Nanobody mutations at the surface of an acyl-CoA thioesterase

The target is an acyl-CoA thioesterase from a Bacteroidota bacterium, possibly one domain of the protein: MDENLSYSYSFTVSPGDIDELGHVNNVVYVQWIQDAAVKHWNKIAPEDVKKNFVWVIARHEIDYKRPAKLNDELLIQTRVLTAGAVNSERLVQIFRKNDMKLLVESKTNWIMVDALSHRPARIPDVVKEVFLGQDQA

The starting binder is a 118-residue nanobody (VHH): QVQLQESGGGLVQPGGSLRLSCIASGRTSGILAQGWFRQVPGKERTFVSGILLLTGTTYYVNSVKGRFTISRDRAKNTVYLQMNSLKPEDTAVYYCAATDRYPLDLYWGQGTQVTVSS

Predicted starting complex, target first:
């Protein structure tokens, strides 16, 4: 199911994203990066997996290449790059529609955690299959 | 190090169709997005359509939605712009463009003229 390996959507920079100086607040970019991962996970992950496991962030690596402005139309795309025993690396890229320029690129290390024990949990094989797919061929 | 080459422009009557092609060569593995811009003399280049290569997501400026379709052939490293129901206001030089991870600017083709006139 190659269409599920990656995820994208568009959104518009709103007044709530802009600080008092007219710039997108740095925390807003982090929120957008996390939102992309959550939306992709919620769309694809099996329901029983979502009930038993949660993800926590261990590390963000974020390259701020160009700023976004109020009313910019943005496109965000994301996919899982790797998955180990308990951790997974996710790519997020944010583009501006009207000039095709890359604004932000990030890699985030996520750790799967058992929802009840709060300890790191082994990523189920079904999760690796649906998010990395190419290894199943 | 990416080279883009457009083809398929020409003269067409209003309501007609053209298909533009853009062949990418060189270090193409780093390309994240490809698309089309157009330029009318005396004005800046403006966005027409794009495709995100990771997801295949396509997007368009409002004035061409429903008339233009962007697509790609991964095996040929080629992006197409199918332009239907052409109008005189579509007359422009069309440029293929590509975005990579390390952009100071986009990669650009040399442009192909599209003229819609009776």
């Amino acid at each position: 199911m190659d269409e599920n390996l990656s995820y994208s959507y568009s959104f518009t920079v709103s007044p709530g994203d802009i600080d008092e100086l007219g710039h997108v607040n740095n925390v807003v970019y982090v929120q957008w990066i996390q939102d992309a991962a959550v939306k992709h996970w919620n769309k694809i992950a099996p329901e029983d997996v979502k009930k038993n496991f949660v993800w926590v962030i261990a590390r963000h690596e974020i390259d701020y290449k160009r700023p976004a402005k109020l009313n910019d139309e943005l496109l965000i795309q994301t996919r899982v790059l790797t998955a180990g025993a308990v951790n997974s690396e996710r790519l997020v890229q944010i583009f501006r529609k009207n000039d095709m320029k890359l604004l932000v690129e990030s890699k985030t290390n996520w750790i799967m955690v058992d929802a009840l024990s709060h300890r790191p949990a082994r990523i189920p094989d079904v999760v690796k299959e649906v998010f990395l797919g190419q290894d199943q061929a | 190090q990416v080279q883009l080459q457009e083809s398929g422009g020409g003269l067409v009557q209003p309501g007609g169709s053209l298909r533009l092609s853009c062949i990418a060569s060189g270090r193409t593995s780093g390309i994240l997005a490809q698309g089309w811009f157009r330029q009318v003399p005396g004005k800046e280049r403006t966005f027409v359509s794009g495709i995100l290569l990771l997801t295949g997501t396509t997007y368009y400026v409002n004035s061409v939605k429903g008339r233009f379709t962007i697509s790609r052939d991964r095996a040929k490293n080629t992006v197409y712009l199918q332009m239907n129901s052409l109008k005189p206001e579509d007359t422009a030089v069309y440029y293929c463009a590509a975005t990579d991870r390390y952009p100071l600017d986009l990669y650009w083709g040399q442009g192909t003229q599209v003229t819609v006139s009776s």

The site on the target includes a patch of strands, with Leu75 and Phe95 among the polar Ser8, Gln77, Arg79, Gln93 and Glu105. Around it lie the N-terminal segment, the loop bearing Lys65 and Arg66, and the loop from Lys97 to Leu102. Residues are numbered sequentially along each chain, not by an antibody scheme. All structures and binding outcomes here come from computation, not measurement. Each variant is built on and compared with the reference, the best design so far, which is initially the starting nanobody.

1. Q: What happens when the binder's Ala33 in CDR1 is mutated to Tyr and its Asp100 in CDR3 to Ile?
A: The modelled interaction gets much weaker, and the reference stays. Ala33 only grazes the target's Phe95 and Met100, and Asp100 its Leu102. The variant has no reliable pose, so its contacts are unknown. A tyrosine ring may not fit where a methyl group sits, or replacing aspartate with a branched hydrophobe may reshape CDR3.

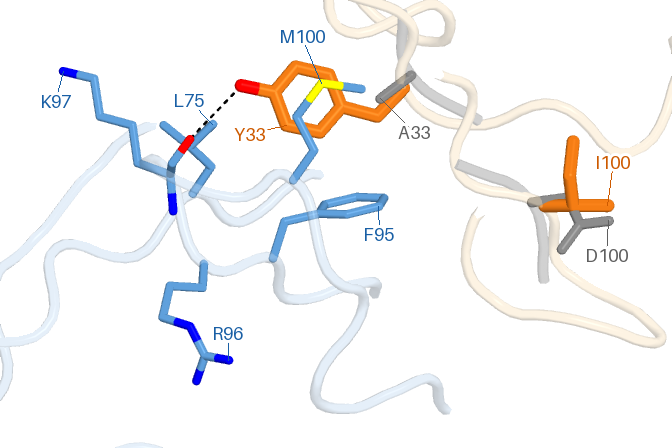
Ala33 to Tyr and Asp100 to Ile near the target's Leu75, Phe95 and Met100, with old side chains in gray, new ones in orange and target residues in blue. Dashes in these pictures mark polar contacts in a single prediction; the text follows the consensus of the predictions, so the two can differ.

2. Q: How does the binder fare with Thr55 to Asp in CDR2 and Ala97 to Asp in CDR3?
A: This variant is expected to be a far weaker binder and is dropped. Thr55 rests against the target's Ser6, Ser8 and Gln77 and hydrogen-bonds to Gln77, while Ala97 brushes its Met100. With the aspartates, no dependable pose emerges. Carboxylates are costly to strip of water, and none of those neighbours offers a positive charge in return, so either mutation could be responsible.

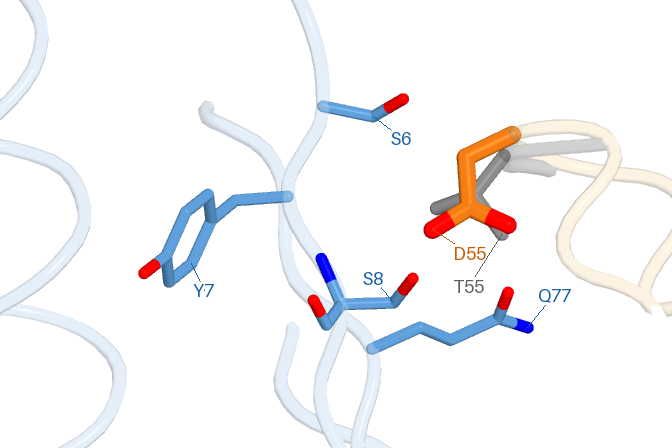
Thr55 to Asp, overlaid on the reference pose, with the target's Ser6, Ser8 and Gln77.

3. Q: What does Arg101 to Met do in the binder's CDR3?
A: It makes the modelled interaction weaker, so arginine is kept. Arg101 lies against the target's Glu105, forms a salt bridge with it, and makes a backbone hydrogen bond to the target's Lys65. Methionine still packs against the glutamate but loses both the bridge and the hydrogen bond. A long side chain alone appears insufficient here, and the positive charge probably matters.

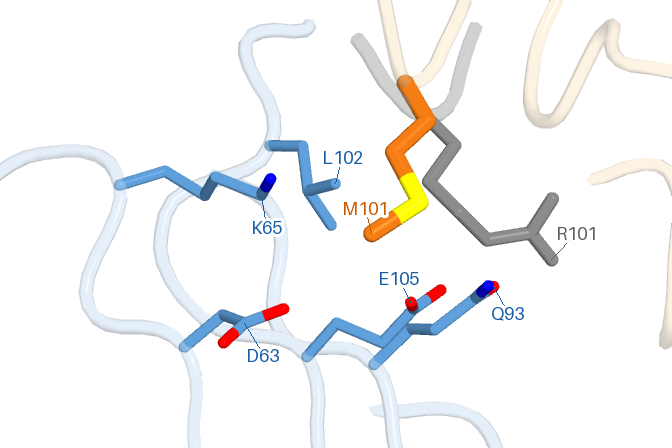
Arg101 to Met beside the target's Lys65 and Glu105.

4. Q: What is the effect of mutating the binder's Asp105, also in CDR3, to Glu?
A: The variant is expected to be a stronger binder and becomes the reference. Asp105 forms a salt bridge with the target's Lys101, whereas the glutamate in this model only skims the target's Arg66, so the contacts do not explain the gain. Glutamate keeps the negative charge and reaches one methylene farther, which may suit a position near these flexible, basic side chains.

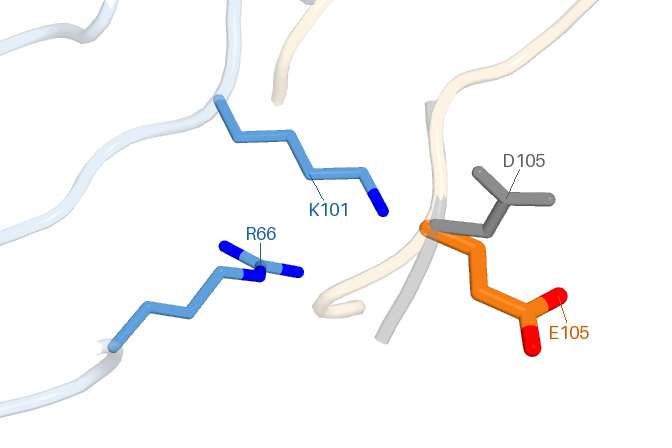
Asp105 to Glu with the target's Arg66 and Lys101.

5. Q: What follows from combining the binder mutations Thr55 to Ser in CDR2 and Pro103 to Tyr in CDR3?
A: The modelled interaction gets stronger, and both mutations join Glu105 in the new reference. Serine gives up threonine's packing against the target's Ser6, Ser8 and Gln77, but keeps the hydrogen bond to Gln77 and adds a backbone hydrogen bond to it. The binder's nearby Thr57 also gains contact with the target's Leu75. Shedding a methyl group may let CDR2 settle more snugly. Neither Pro103 in the preceding reference nor Tyr103 touches the target consistently, but removing proline could alter the CDR3 backbone, so neither mutation can take sole credit.

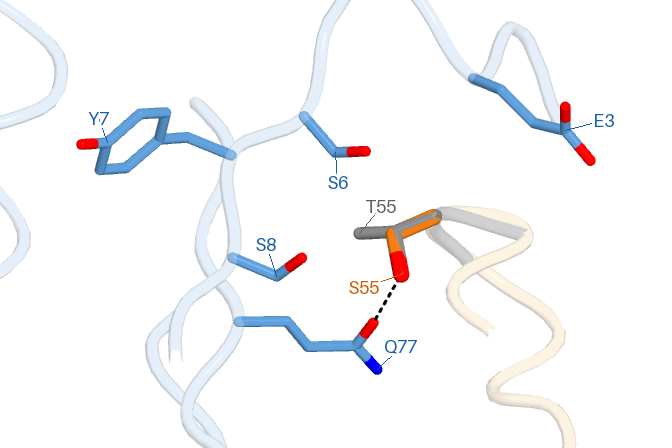
Thr55 to Ser near the target's Ser6, Ser8 and Gln77.

6. Q: How do Ser55 to Gly in CDR2 and Thr99 to Arg in CDR3 affect the binder?
A: A much weaker binder is expected, and the reference is unchanged. Ser55 hydrogen-bonds to the target's Gln77, while Thr99 sits against its Phe95 and hydrogen-bonds to the backbone of its Met100. The variant cannot be placed with confidence. Glycine removes a hydroxyl and loosens the loop, and arginine brings bulk and charge to a largely hydrophobic spot. Either could account for the result.

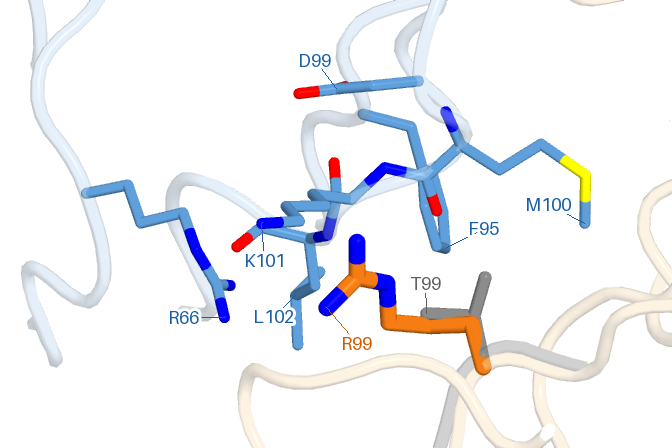
Thr99 to Arg, overlaid on the reference pose, with the target's Phe95, Met100 and Lys101.

7. Q: What if the binder's Tyr59 in CDR2 becomes Gln and its Glu105 in CDR3 becomes Tyr?
A: The modelled interaction weakens sharply, and neither mutation is kept. In the current reference, Tyr59 lies against the target's Leu75 and Lys97, and the binder's Glu105 does form a salt bridge with the target's Lys101. No trustworthy pose is found for the variant. Glutamine lacks the broad ring surface, and tyrosine lacks the negative charge, so both losses are plausible causes.

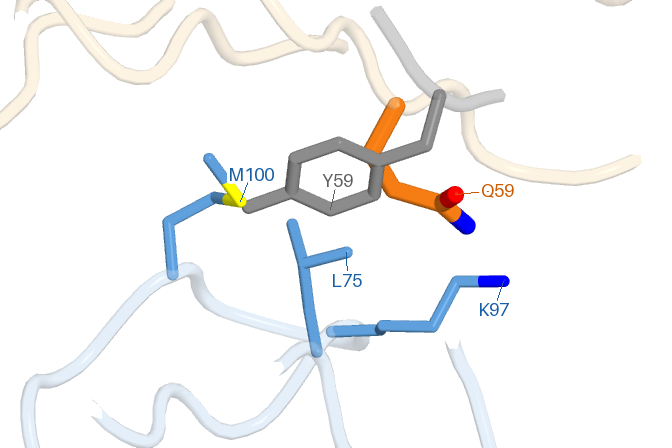
Tyr59 to Gln beside the target's Leu75, Lys97 and Met100.

8. Q: How does the binder respond to Thr57 to Ile with Tyr59 to Lys, both in CDR2?
A: It is expected to be a far weaker binder, so the reference stands. Thr57 hydrogen-bonds to the target's Ser8 and touches Leu75, which Tyr59 also covers. The variant's pose is too uncertain to read. Isoleucine has no hydroxyl to offer Ser8, and lysine would replace a ring with a positive charge near the target's Lys97. The two effects cannot be separated.

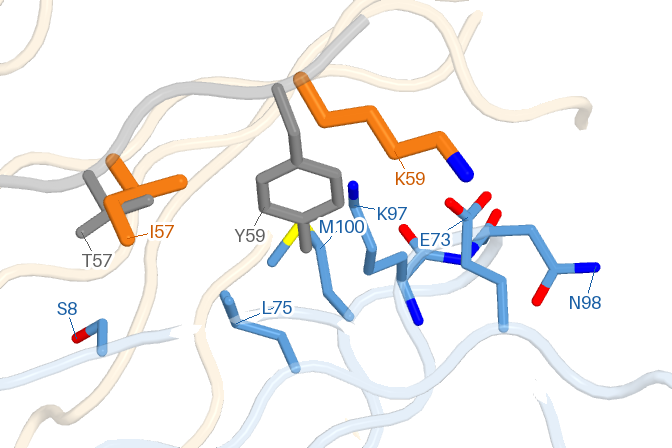
Thr57 to Ile and Tyr59 to Lys with the target's Ser8, Leu75 and Lys97.

9. Q: What comes of Gly56 to Asn in the binder's CDR2?
A: The modelled interaction stays about the same, and the reference keeps glycine. Gly56 makes only slight contact with the target's Glu3, and asparagine makes no lasting contact. A salt bridge from the binder's framework Arg74 to Glu3 also disappears, which suggests that this bridge contributes little. Asparagine can adopt many of the backbone angles that favor glycine, perhaps explaining the tolerance.

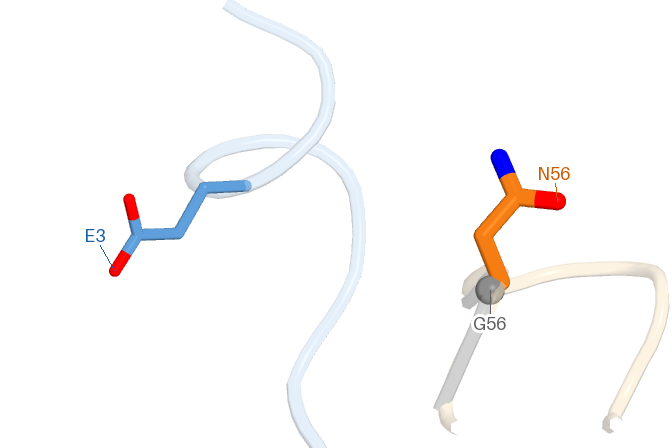
Gly56 to Asn near the target's Glu3.

10. Q: What is the result of mutating the binder's Gly35, at the end of CDR1, to Asp?
A: The modelled interaction becomes far weaker, and glycine stays. Gly35 only just reaches the target's Met100, and the aspartate variant yields no credible pose. The binder's Phe37, Phe47 and Leu106 also surround that methionine, so glycine probably leaves room for it in a hydrophobic pocket. Aspartate would add both bulk and charge there, near the target's acidic Asp99. A light contact does not mean a position is free to change.

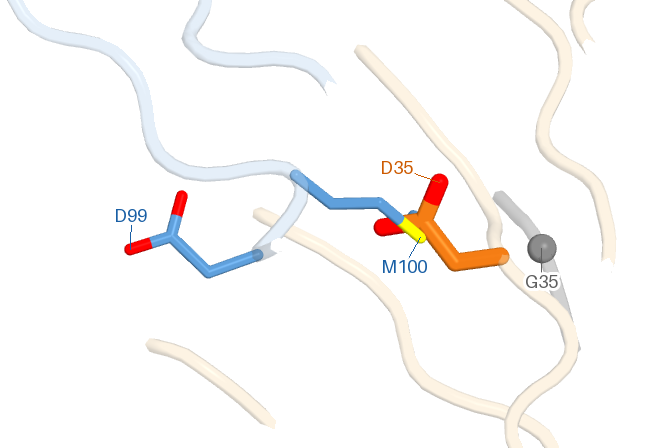
Gly35 to Asp, overlaid on the reference pose, with the target's Asp99 and Met100.

11. Q: How does Leu104 to Thr in CDR3 affect the binder?
A: The variant is expected to be about as strong a binder as the reference, which is retained. Leu104 leans on the target's Lys65 and makes a backbone hydrogen bond to its Arg66. The shorter threonine loses the packing but preserves the hydrogen bond, suggesting that the leucine side chain adds little.

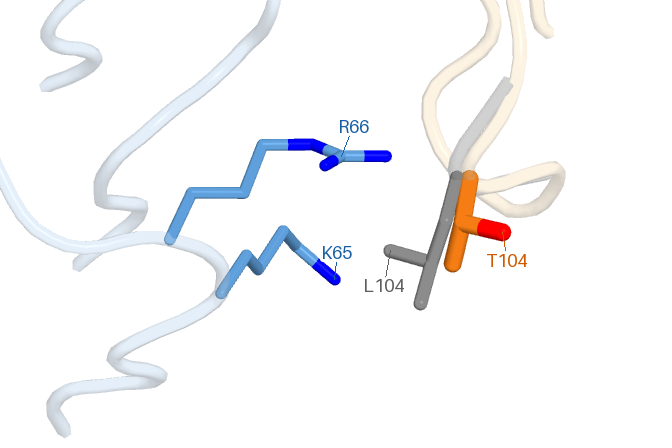
Leu104 to Thr beside the target's Lys65 and Arg66.

12. Q: What happens when the binder's Leu104 becomes Glu instead?
A: There is little change in the modelled interaction, and leucine remains. Glutamate also keeps the backbone hydrogen bond to the target's Arg66 and gives up the packing on Lys65, forming no salt bridge with either. The binder's Arg101 loses its backbone hydrogen bond to Lys65 and its packing on the target's Glu105, though not its salt bridge. That fits the idea that charge is Arg101's main contribution.

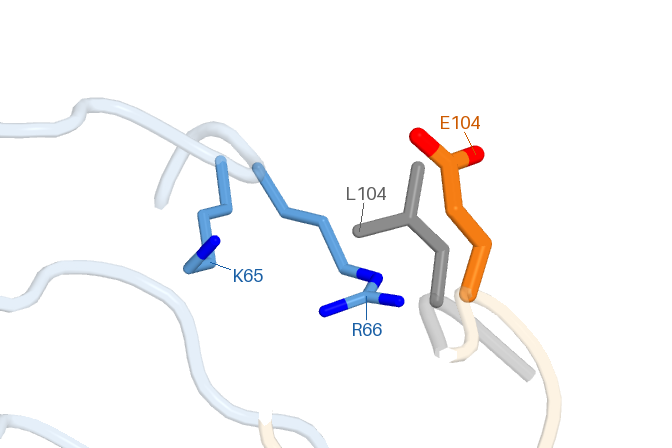
Leu104 to Glu beside the target's Lys65 and Arg66.

13. Q: What does Tyr59 to Arg do on its own in the binder's CDR2?
A: It is expected to give a much weaker binder and is not adopted. Tyrosine packs against the target's Leu75 and Lys97, while the arginine variant has no well-defined pose. Here the loss can be assigned to position 59 alone. Together with the glutamine and lysine variants, it suggests that this spot needs a ring against the leucine and the lysine's hydrocarbon stem, which a flexible polar chain replaces poorly.

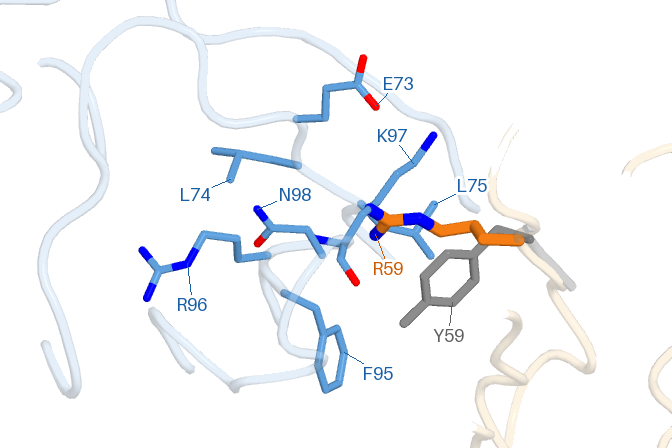
Tyr59 to Arg, overlaid on the reference pose, with the target's Leu75, Phe95 and Lys97.

14. Q: How does the binder fare with Leu104 to Gln and Leu106 to Asp, both in CDR3?
A: The modelled interaction gets weaker, leaving the reference in place. Gln104 loses leucine's packing on the target's Lys65 and the backbone hydrogen bond to Arg66, and merely brushes Arg66 and Lys101. Leu106 packs against the target's Met100, but Asp106 has no stable contact. The binder's Arg101 also loses its backbone hydrogen bond to Lys65. Since position 104 tolerates other polar residues, the lost hydrophobic contact at 106 is the likelier cause, though no variant isolates it.

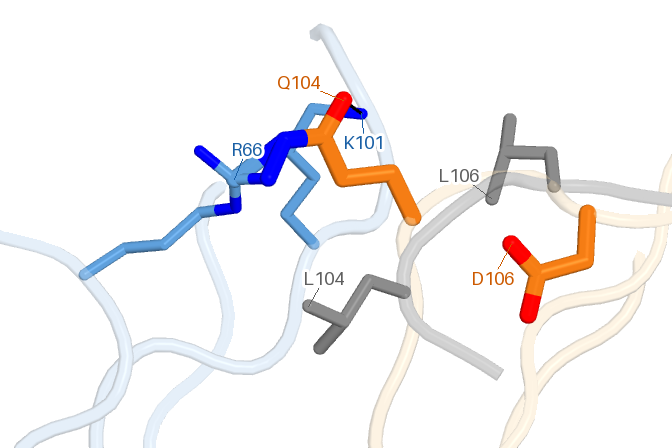
Leu104 to Gln and Leu106 to Asp, with the reference overlaid on the variant's pose, near the target's Arg66 and Lys101.

15. Q: What is the effect of the binder mutations Leu52 to Val in CDR2 and Leu106 to Ile in CDR3?
A: The variant is expected to be a far weaker binder and is set aside. Leu52 fits against the target's Leu75, Gln77 and Phe95, and Leu106 against its Met100. Neither replacement holds a contact, the binder shifts position, and its Arg74 loses the salt bridge to the target's Glu3. Valine is shorter than leucine, and both new residues branch closer to the backbone, so shape probably matters as well as hydrophobicity at one or both positions.

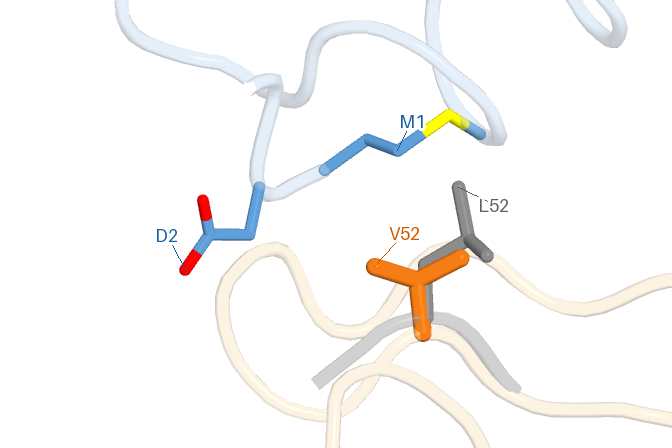
Leu52 to Val, with the reference overlaid on the variant's pose, near the target's Met1 and Asp2.

The best design overall is variant 5, carrying Thr55 to Ser, Pro103 to Tyr and Asp105 to Glu. Its interface is modelled with confidence, and it is expected to be a much stronger binder than the starting nanobody.

Its sequence is: QVQLQESGGGLVQPGGSLRLSCIASGRTSGILAQGWFRQVPGKERTFVSGILLLSGTTYYVNSVKGRFTISRDRAKNTVYLQMNSLKPEDTAVYYCAATDRYYLELYWGQGTQVTVSS

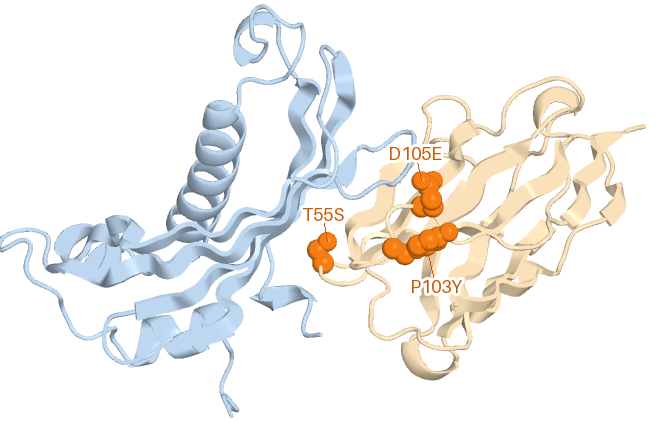
The whole final complex, with the target in pale blue, the binder in pale orange and the side chains that differ from the start as orange spheres.

For this target, the predictions favor a closely fitted hydrophobic centre. The binder's Leu32, Leu52, Tyr59 and Thr99 cover the patch around the target's Leu75 and Phe95, with the clearest evidence for keeping the ring at 59. The binder's Phe37, Phe47, Ala97 and Leu106 surround the target's Met100, with Gly35 apparently leaving it room.

Around that centre, the predictions favor small hydroxyl side chains at binder positions 55 and 57, facing the target's Gln77 and Ser8. They also favor arginine at 101 opposite the target's Glu105, and glutamate at 105 near the target's Lys101. Binder positions 56 and 104 tolerate the single mutations tried, with no predicted gain.

The predictions argue against putting charge or bulk beside the target's Met100 and Phe95, replacing the binder's Tyr59 with a flexible polar chain, or removing the charge of its Arg101. They also argue against treating Leu52 and Leu106 as interchangeable with other hydrophobic residues, although that caution, like several others, rests on paired mutations.